# Minibinder variants against a polyisoprenoid-binding protein

The target is a polyisoprenoid-binding protein from an Acidobacteriota bacterium.

Target sequence: MKYNLDMEHTAITFKVRHFFSKVPGRFSKFSGTLMIDEENFANSSVKVEIESASIDTNDEARDRHLRSDAFFDVENHPAITFDSTGIRLQGDTKLFIDGNLTIRGVTKAVTLEGEILGFGKMYGVRRGAFEASVTINRKDFNVSWNDVIEGGGFVLGNDVEITLNLEAKKAKS

Starting binder: SKNIEDLSPEYQKIAYIIRDKMLKDLAEIIKLLEILKEKGEFTKEDEKLYIHYTGMFAWFATDFPATLQAN

Backbone model:
């Protein structure tokens, strides 16, 4: 059964360490389709596409920097994508979502760790709610810029913690 | 790997000194680039530098968690 992401109730967020802080960010423009088999979640699939230029860390100068060729290079790589290749259910609600993540034109296989939060009907429309997360190394995707402090240390962390809080609406058949 | 609030008070003070020094140095570089921009002498290479240095400034300017402001 086809479900579409509810943009008003879906968040794609991340955190990256800079110096002694974790800097939060989000992407504000994306779309996605979930093919959900509620009888057997292992048969389900997900596709997500994110506009890389929609990155928002609540600072215009930092966002310009992240959109530049030092990071996402959005003029040459306008989309970040995830296409699932397999889903595994552990117990009633725990998911492992294998798939191909593409950032800055580089595709890597990753596994999202997730949870089915529930299903329900609201205003006659069936909805599903899910969480998922993954930590990636940004250097694996050629997102490799870093500051160097006096004394030769790396300032911007390589690990990017990504969190997805998804709501999806059952599509009309 | 550690958050700033996990450091001893002395190391927290050192982190703020490093941040403030970086902000001062970056502000001077940005000011020079802004002079070139006002004069109409701003090349594509200057624009790349401007994006990099204003970005660096933003990264350091927003680094500190709200918990360090609670005194």
């Amino acid at each position: 059964m086809k479900y579409n992401l509810d943009m008003e109730h879906t968040a794609i967020t991340f955190k990256v360490r800079h110096f002694f802080s974790k800097v939060p960010g989000r992407f504000s423009k994306f779309s996605g389709t979930l093919m959900i088999d509620e009888e057997n979640f292992a048969n389900s699939s997900v596709k997500v596409e994110i506009e890389s230029a929609s990155i928002d860390t609540n600072d215009e100068a930092r966002d310009r920097h992240l959109r530049s060729d030092a990071f996402f290079d959005v003029e040459n790589h306008p989309a970040i994508t995830f296409d699932s290749t397999g889903i595994r259910l552990q117990g009633d609600t725990k998911l492992f979502i294998d798939g191909n993540l593409t950032i800055r034109g580089v595709t890597k296989a990753v596994t999202l760790e997730g949870e089915i939060l529930g299903f329900g009907k609201m205003y006659g429309v069936r909805r599903g709610a899910f969480e998922a997360s993954v930590t990636i190394n940004r250097k694996d995707f050629n997102v490799s810029w870093n500051d160097v402090i006096e004394g030769g240390g790396f300032v911007l962390g390589n690990d990017v913690e990504i969190t997805l809080n998804l709501e999806a609406k059952k599509a009309k058949s | 790997s550690k958050n700033i609030e996990d450091l001893s008070p002395e190391y927290q003070k050192i982190a703020y000194i490093i941040r403030d020094k970086m902000l001062k140095d970056l502000a001077e570089i940005i000011k020079l680039l802004e002079i070139l921009k006002e004069k109409g002498e701003f090349t594509k290479e200057d624009e790349k530098l401007y994006i990099h240095y204003t970005g660096m400034f933003a990264w350091f300017a927003t680094d500190f968690p709200a918990t360090l402001q609670a005194n």

Every structure and change in binding described here is a computational prediction rather than an observation.

## p.Lys21Gln, p.His52Glu and p.Met56Lys

Binder Lys21 has no stable target contact, His52 grazes target His65 and Trp145, and Met56 rests against target Trp145 and Asp147. The variant underperforms the starting design in silico by a wide margin. It has no reliable placement, so contacts cannot explain the loss.

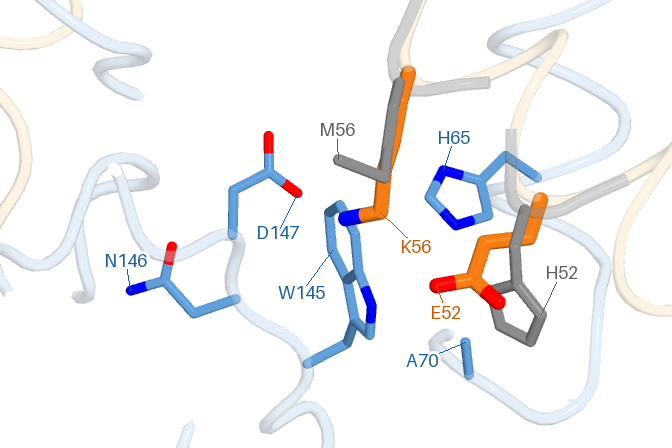
Mutations p.Met56Lys and p.His52Glu, overlaid on the earlier pose near target His65, Trp145 and Asp147, with old side chains gray, new ones orange and target residues blue. Only one of the repeated predictions is pictured each time, with dashes for its possible hydrogen bonds; the text follows the consensus of the predictions, so the two can differ.

## p.Tyr50Ile, p.Gly55Ala and p.Phe60Tyr

In the binder's second helix, Tyr50 brushes target Arg64, Gly55 skims target Ala61 and His65, and Phe60 sits against target His18, Phe19 and Val155. This combination heavily underperforms the current lead in silico. Its pose is uncertain, though even a methyl group at position 55 might crowd the target's helix.

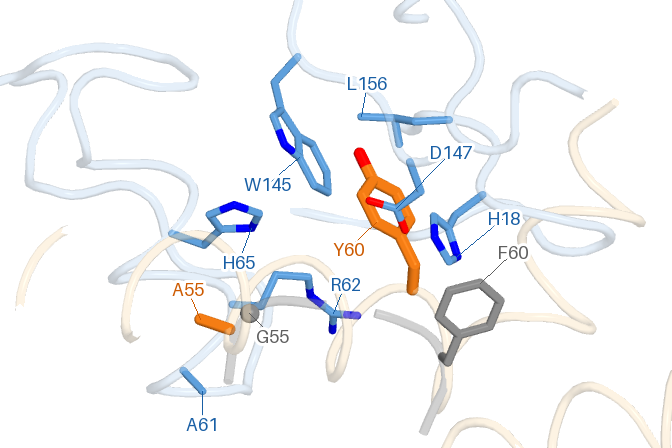
Overlaid p.Phe60Tyr and p.Gly55Ala beside target His18, Ala61 and His65.

## p.Ser1Asp, p.Lys2Gln and p.Tyr50Phe

At the binder's N-terminus, Ser1 grazes target Arg17 and Lys2 hydrogen-bonds to it through the backbone; Tyr50 lightly meets target Arg64. In silico, the variant greatly underperforms. No dependable pose emerges, and these modest contacts do not account for the drop.

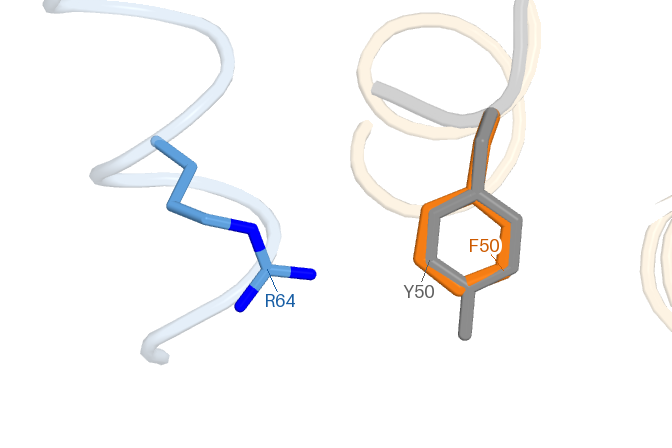
Overlaid p.Tyr50Phe beside target Arg64.

## p.Leu7Trp, p.Trp59His and p.Thr62Tyr

Binder Leu7 leans on target Phe20, and Thr62 hydrogen-bonds to target Arg62. Binder Trp59 nestles among target Val16, His18, Val23, Arg62, Leu66 and Leu156 and hydrogen-bonds to His65. The set underperforms severely in silico. The modelled complex is unreliable, but smaller, more polar histidine plausibly underfills this largely hydrophobic pocket.

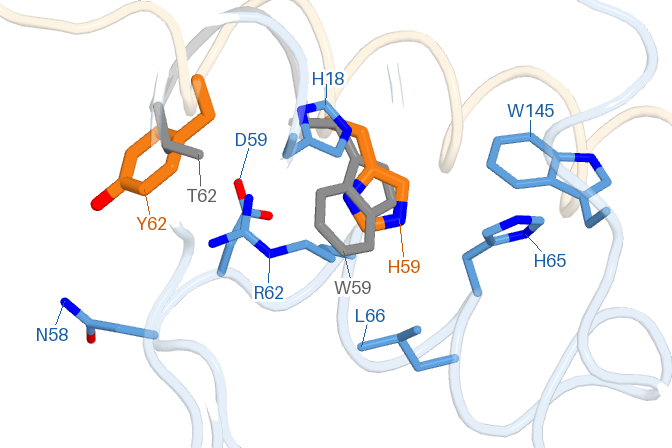
Mutations p.Trp59His and p.Thr62Tyr among target His18, Arg62, His65 and Leu66.

## p.Leu7Tyr, p.Ile51Gln and p.Ala58Asn

Binder Leu7 contacts target Phe20, Ile51 skims target Arg64, His65 and Ser68, and Ala58 fits against target Ala61 and Arg62. The result is marked underperformance in silico, without a trustworthy pose. Asparagine may suit the close fit at position 58 poorly, being larger than alanine and less helix-friendly.

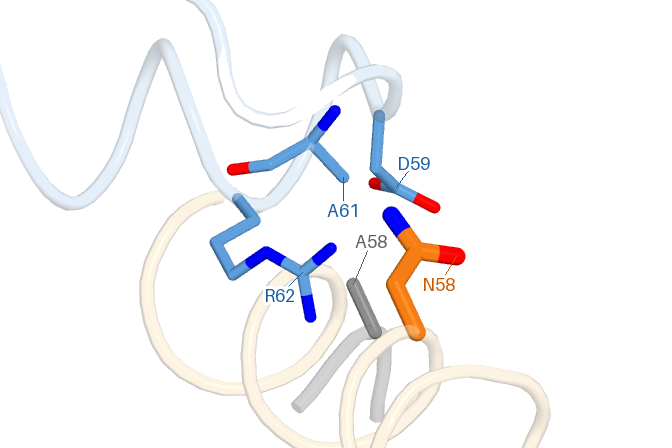
Overlaid p.Ala58Asn beside target Ala61 and Arg62.

## p.Ile18Met, p.Ile51Ala and p.Thr54Phe

Ile18, in the binder's first helix, lies against target Phe19. Binder Ile51 and Thr54 both graze target Arg64, with Thr54 also near Ala61. The variant substantially underperforms in silico. Its placement is unresolved; a phenyl ring at position 54 could be too bulky beside the target's helix.

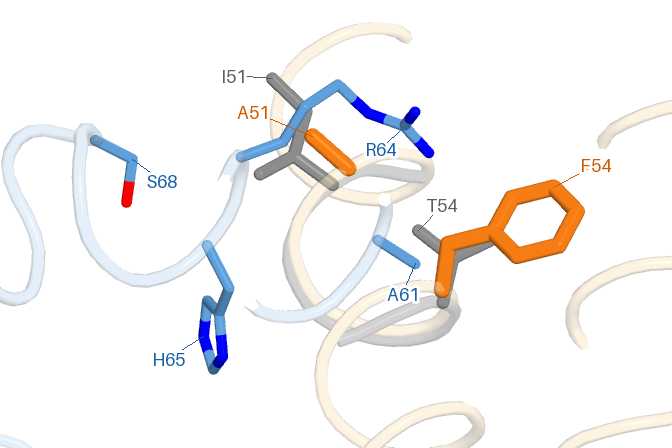
Overlaid p.Thr54Phe and p.Ile51Ala beside target Ala61, Arg64 and Ser68.

## p.Ile51Leu, p.Met56Tyr and p.Phe60Met

Binder Ile51 lightly meets the target's helix, Met56 contacts target Trp145 and Asp147, and Phe60 covers target His18, Phe19 and Val155. Together, the mutations sharply underperform in silico. They largely preserve hydrophobic character, so shape may matter, but there is no credible pose to check.

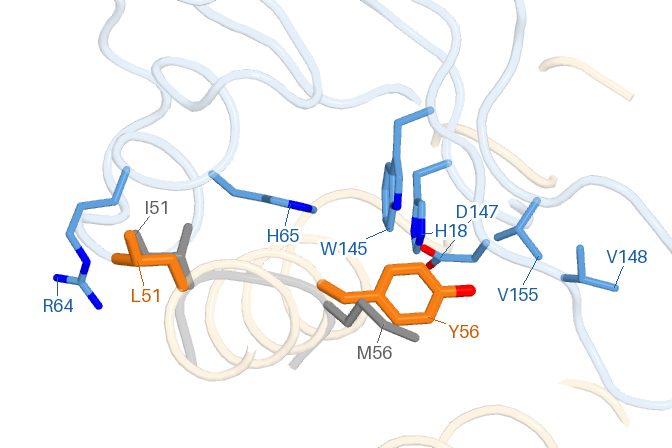
Overlaid p.Ile51Leu and p.Met56Tyr near target Arg64, Trp145 and Asp147.

## p.Lys2Glu, p.Ile51Trp and p.Asp63Tyr

Binder Lys2 makes its backbone hydrogen bond with target Arg17, Ile51 brushes the target's helix, and Asp63 hydrogen-bonds with target His18 and Ser21. In silico, this variant underperforms by far and cannot be placed with confidence. Tyrosine removes a hydrogen-bonding carboxylate and tryptophan adds bulk, but their effects are inseparable.

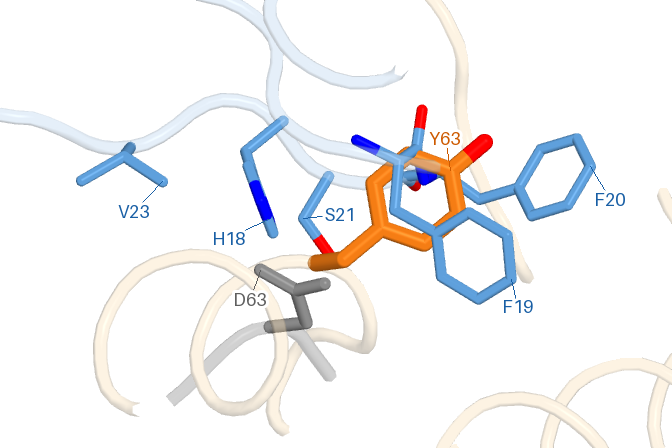
Overlaid p.Asp63Tyr beside target His18, Phe20 and Ser21.

## p.Ile4Asn, p.Gly55Tyr and p.Trp59Ser

Binder Ile4 holds target Phe20 through nonpolar contact and a backbone hydrogen bond. Binder Gly55 skims target Ala61 and His65, while Trp59 occupies the pocket. The variant underperforms steeply in silico. With the pose unsettled, an emptied pocket and crowding at position 55 are both plausible causes.

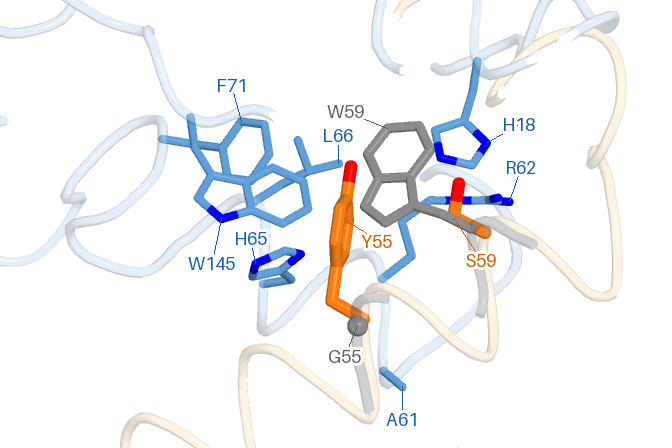
Overlaid p.Trp59Ser and p.Gly55Tyr among target His18, Ala61, His65 and Leu66.

## p.Ala15Phe, p.Trp59Val and p.Thr62Asp

Binder Ala15 tucks against target Phe19 and Phe20, Trp59 fills the pocket, and Thr62 hydrogen-bonds to target Arg62. These mutations underperform drastically in silico, leaving no convincing pose. Valine, like histidine and serine, lacks tryptophan's reach, which suggests that hydrophobicity alone is insufficient here.

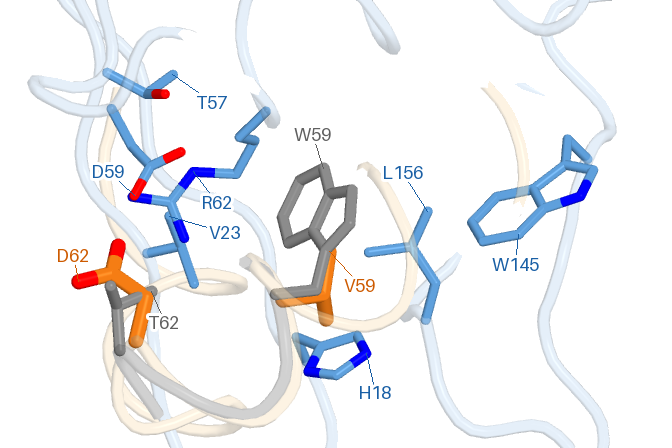
Overlaid p.Trp59Val and p.Thr62Asp near target Val23, Arg62 and Leu156.

## p.Lys21Glu, p.Tyr50Phe and p.Gly55Pro

Binder Lys21 lacks a steady partner, Tyr50 grazes target Arg64, and Gly55 lies just within reach of target Ala61 and His65. Underperformance in silico is large, so the starting design remains the current lead. The pose is indeterminate; proline could distort the binder's second helix.

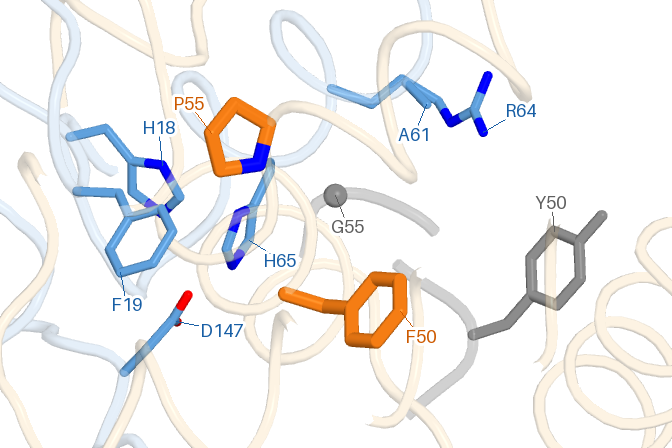
Overlaid p.Gly55Pro and p.Tyr50Phe beside target Ala61, Arg64 and His65.

## p.His52Glu, p.Met56Lys and p.Thr67Val

Binder His52 grazes target His65 and Trp145, Met56 rests against target Trp145 and Asp147, and Thr67 has no lasting contact. The variant clearly outperforms in silico and becomes the current lead, carrying all three mutations forward.

Binder Lys56 forms a salt bridge with target Asp147, a plausible source of the gain. Binder Glu52 only brushes target His65, and Val67 has no steady partner. Elsewhere, binder Ile14 and Ile18 reach target Ile149, Ala58 gains a backbone hydrogen bond with target Arg62, and Ala15 leaves target Phe20. The first variant also contained Glu52 and Lys56, so context evidently matters.

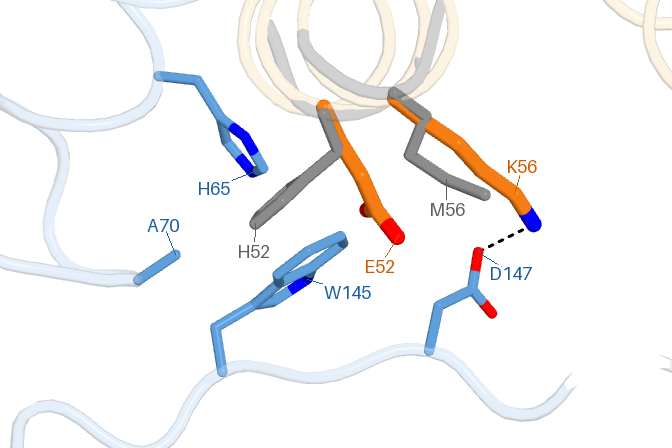
Mutations p.Met56Lys and p.His52Glu beside target His65, Trp145 and Asp147.

## p.Lys56Ala, p.Phe60Glu and p.Asp63Phe

Binder Lys56 pairs with target Asp147, Phe60 contacts target His18, Ile149 and Val155, and Asp63 hydrogen-bonds with target His18, Ser21 and the Phe20 backbone. The variant roughly matches the current lead in silico and is not kept.

The pose shifts. Binder Ala56 meets target Trp145, Glu60 approaches the like-charged target Asp147, and Phe63 settles against target His18, Val23, Val155 and Leu156. New hydrophobic burial may offset the lost polar bonds, and none of the replaced residues appears indispensable.

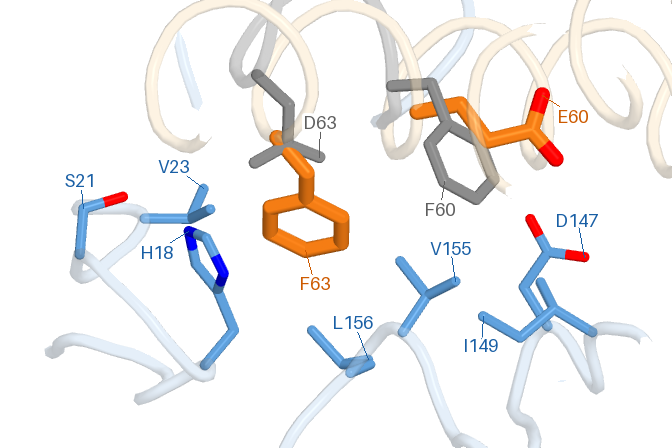
Mutations p.Asp63Phe and p.Phe60Glu among target His18, Val23, Asp147 and Leu156.

## p.Glu10Lys, p.Ile14Val and p.Phe64Tyr

Binder Glu10 grazes target Gly151, Ile14 touches target Phe19, Ile149 and Gly151, and Phe64 lies against target Phe19 and Phe20. In silico, the variant plainly underperforms. None of the new residues holds a steady contact, and in the shifted pose binder Ile18 loses target Phe19 and Ile149, although Ile4 reaches both. Shorter valine and more polar tyrosine may cover these hydrophobic loops less well.

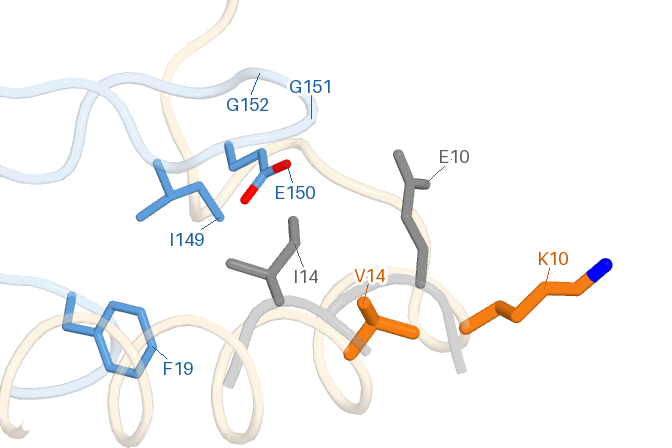
Mutations p.Ile14Val and p.Glu10Lys near target Phe19, Ile149 and Gly151.

## p.Glu10Phe, p.Ile18Val and p.Ile51Met

Binder Glu10 skims target Gly151, Ile18 bridges target Phe19 and Ile149, and Ile51 now rests on target Arg64 and His65. The combination strongly underperforms in silico. No reliable pose results, but changing either isoleucine's shape could loosen its fit.

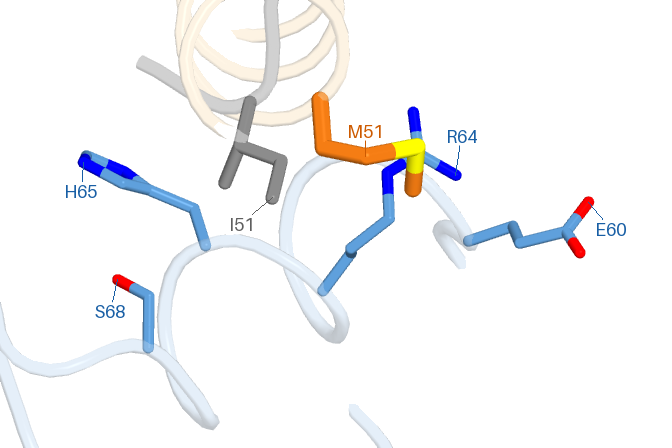
Overlaid p.Ile51Met beside target Arg64, His65 and Ser68.

## p.Lys21Gln, p.Glu34Asn and p.Glu45Lys

Binder Lys21 and Glu34, in the first helix, and Glu45, in the second, all lack stable target contacts. This variant outperforms the current lead in silico by a wide margin and replaces it.

Binder Gln21 lies against target Ile149, while Asn34 and Lys45 still have no steady partners. Binder Tyr11 and Ile14 gain target Phe20, and Ile17 gains target Phe19; Leu7, Ile14 and Ala15 lose target Phe20, Ile149 and Phe19, respectively. Neutral glutamine may suit a hydrophobic neighbor better than lysine, but no variant isolates it, and it also appeared in the first variant.

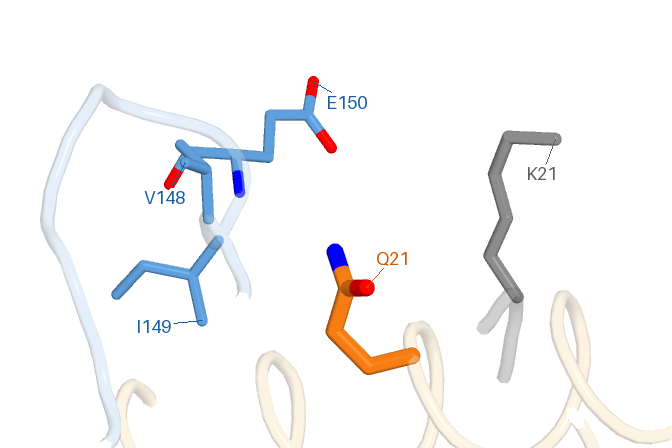
Mutation p.Lys21Gln beside target Val148, Ile149 and Glu150, with the old binder overlaid on the new pose.

## The resulting design

The best design carries p.Lys21Gln, p.Glu34Asn, p.Glu45Lys, p.His52Glu, p.Met56Lys and p.Thr67Val. It far outperforms the starting design in silico, with a confidently predicted interface.

Final binder: SKNIEDLSPEYQKIAYIIRDQMLKDLAEIIKLLNILKEKGEFTKKDEKLYIEYTGKFAWFATDFPAVLQAN

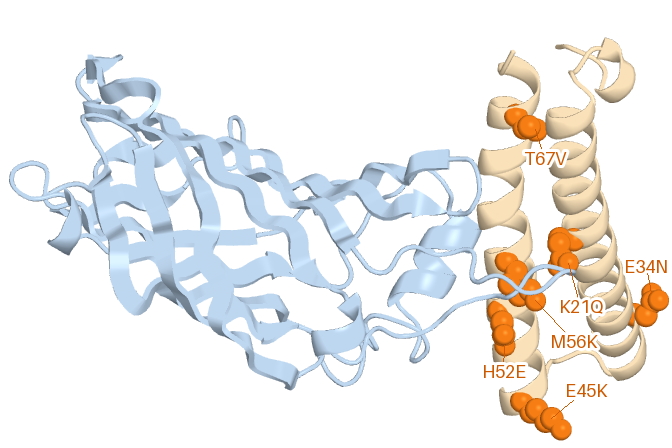
The final complex, with the target pale blue, the binder pale orange and mutated side chains as orange spheres.

## What the predictions favor

The predictions favor tryptophan at binder position 59, filling the pocket lined by target Val16, Val23, Leu66, Phe71 and Leu156 and hydrogen-bonding to His65. They also favor hydrophobic cover for target Phe19, Phe20 and Ile149, supplied by binder Tyr11, Ile14, Ile17, Ile18, Phe60, Val67 and Ala70, with neutral Gln21 alongside.

Around these, binder Lys24, Lys48 and Lys56 pair with target Glu150, Asp69 and Asp147, respectively. Binder Thr62 hydrogen-bonds to target Arg62, and Asp63 to target His18 and Ser21, although phenylalanine at position 63 is tolerated in one shifted pose. Binder Asp25 remains close to target Asp147, a possible repulsion left untested.

The predictions argue against shrinking binder Trp59, enlarging Gly55 or Ala58, replacing Ile51, and trimming Ile14 or Ile18. Because every variant combines mutations, these warnings are inferences, and a mutation rejected in one combination can still belong in another.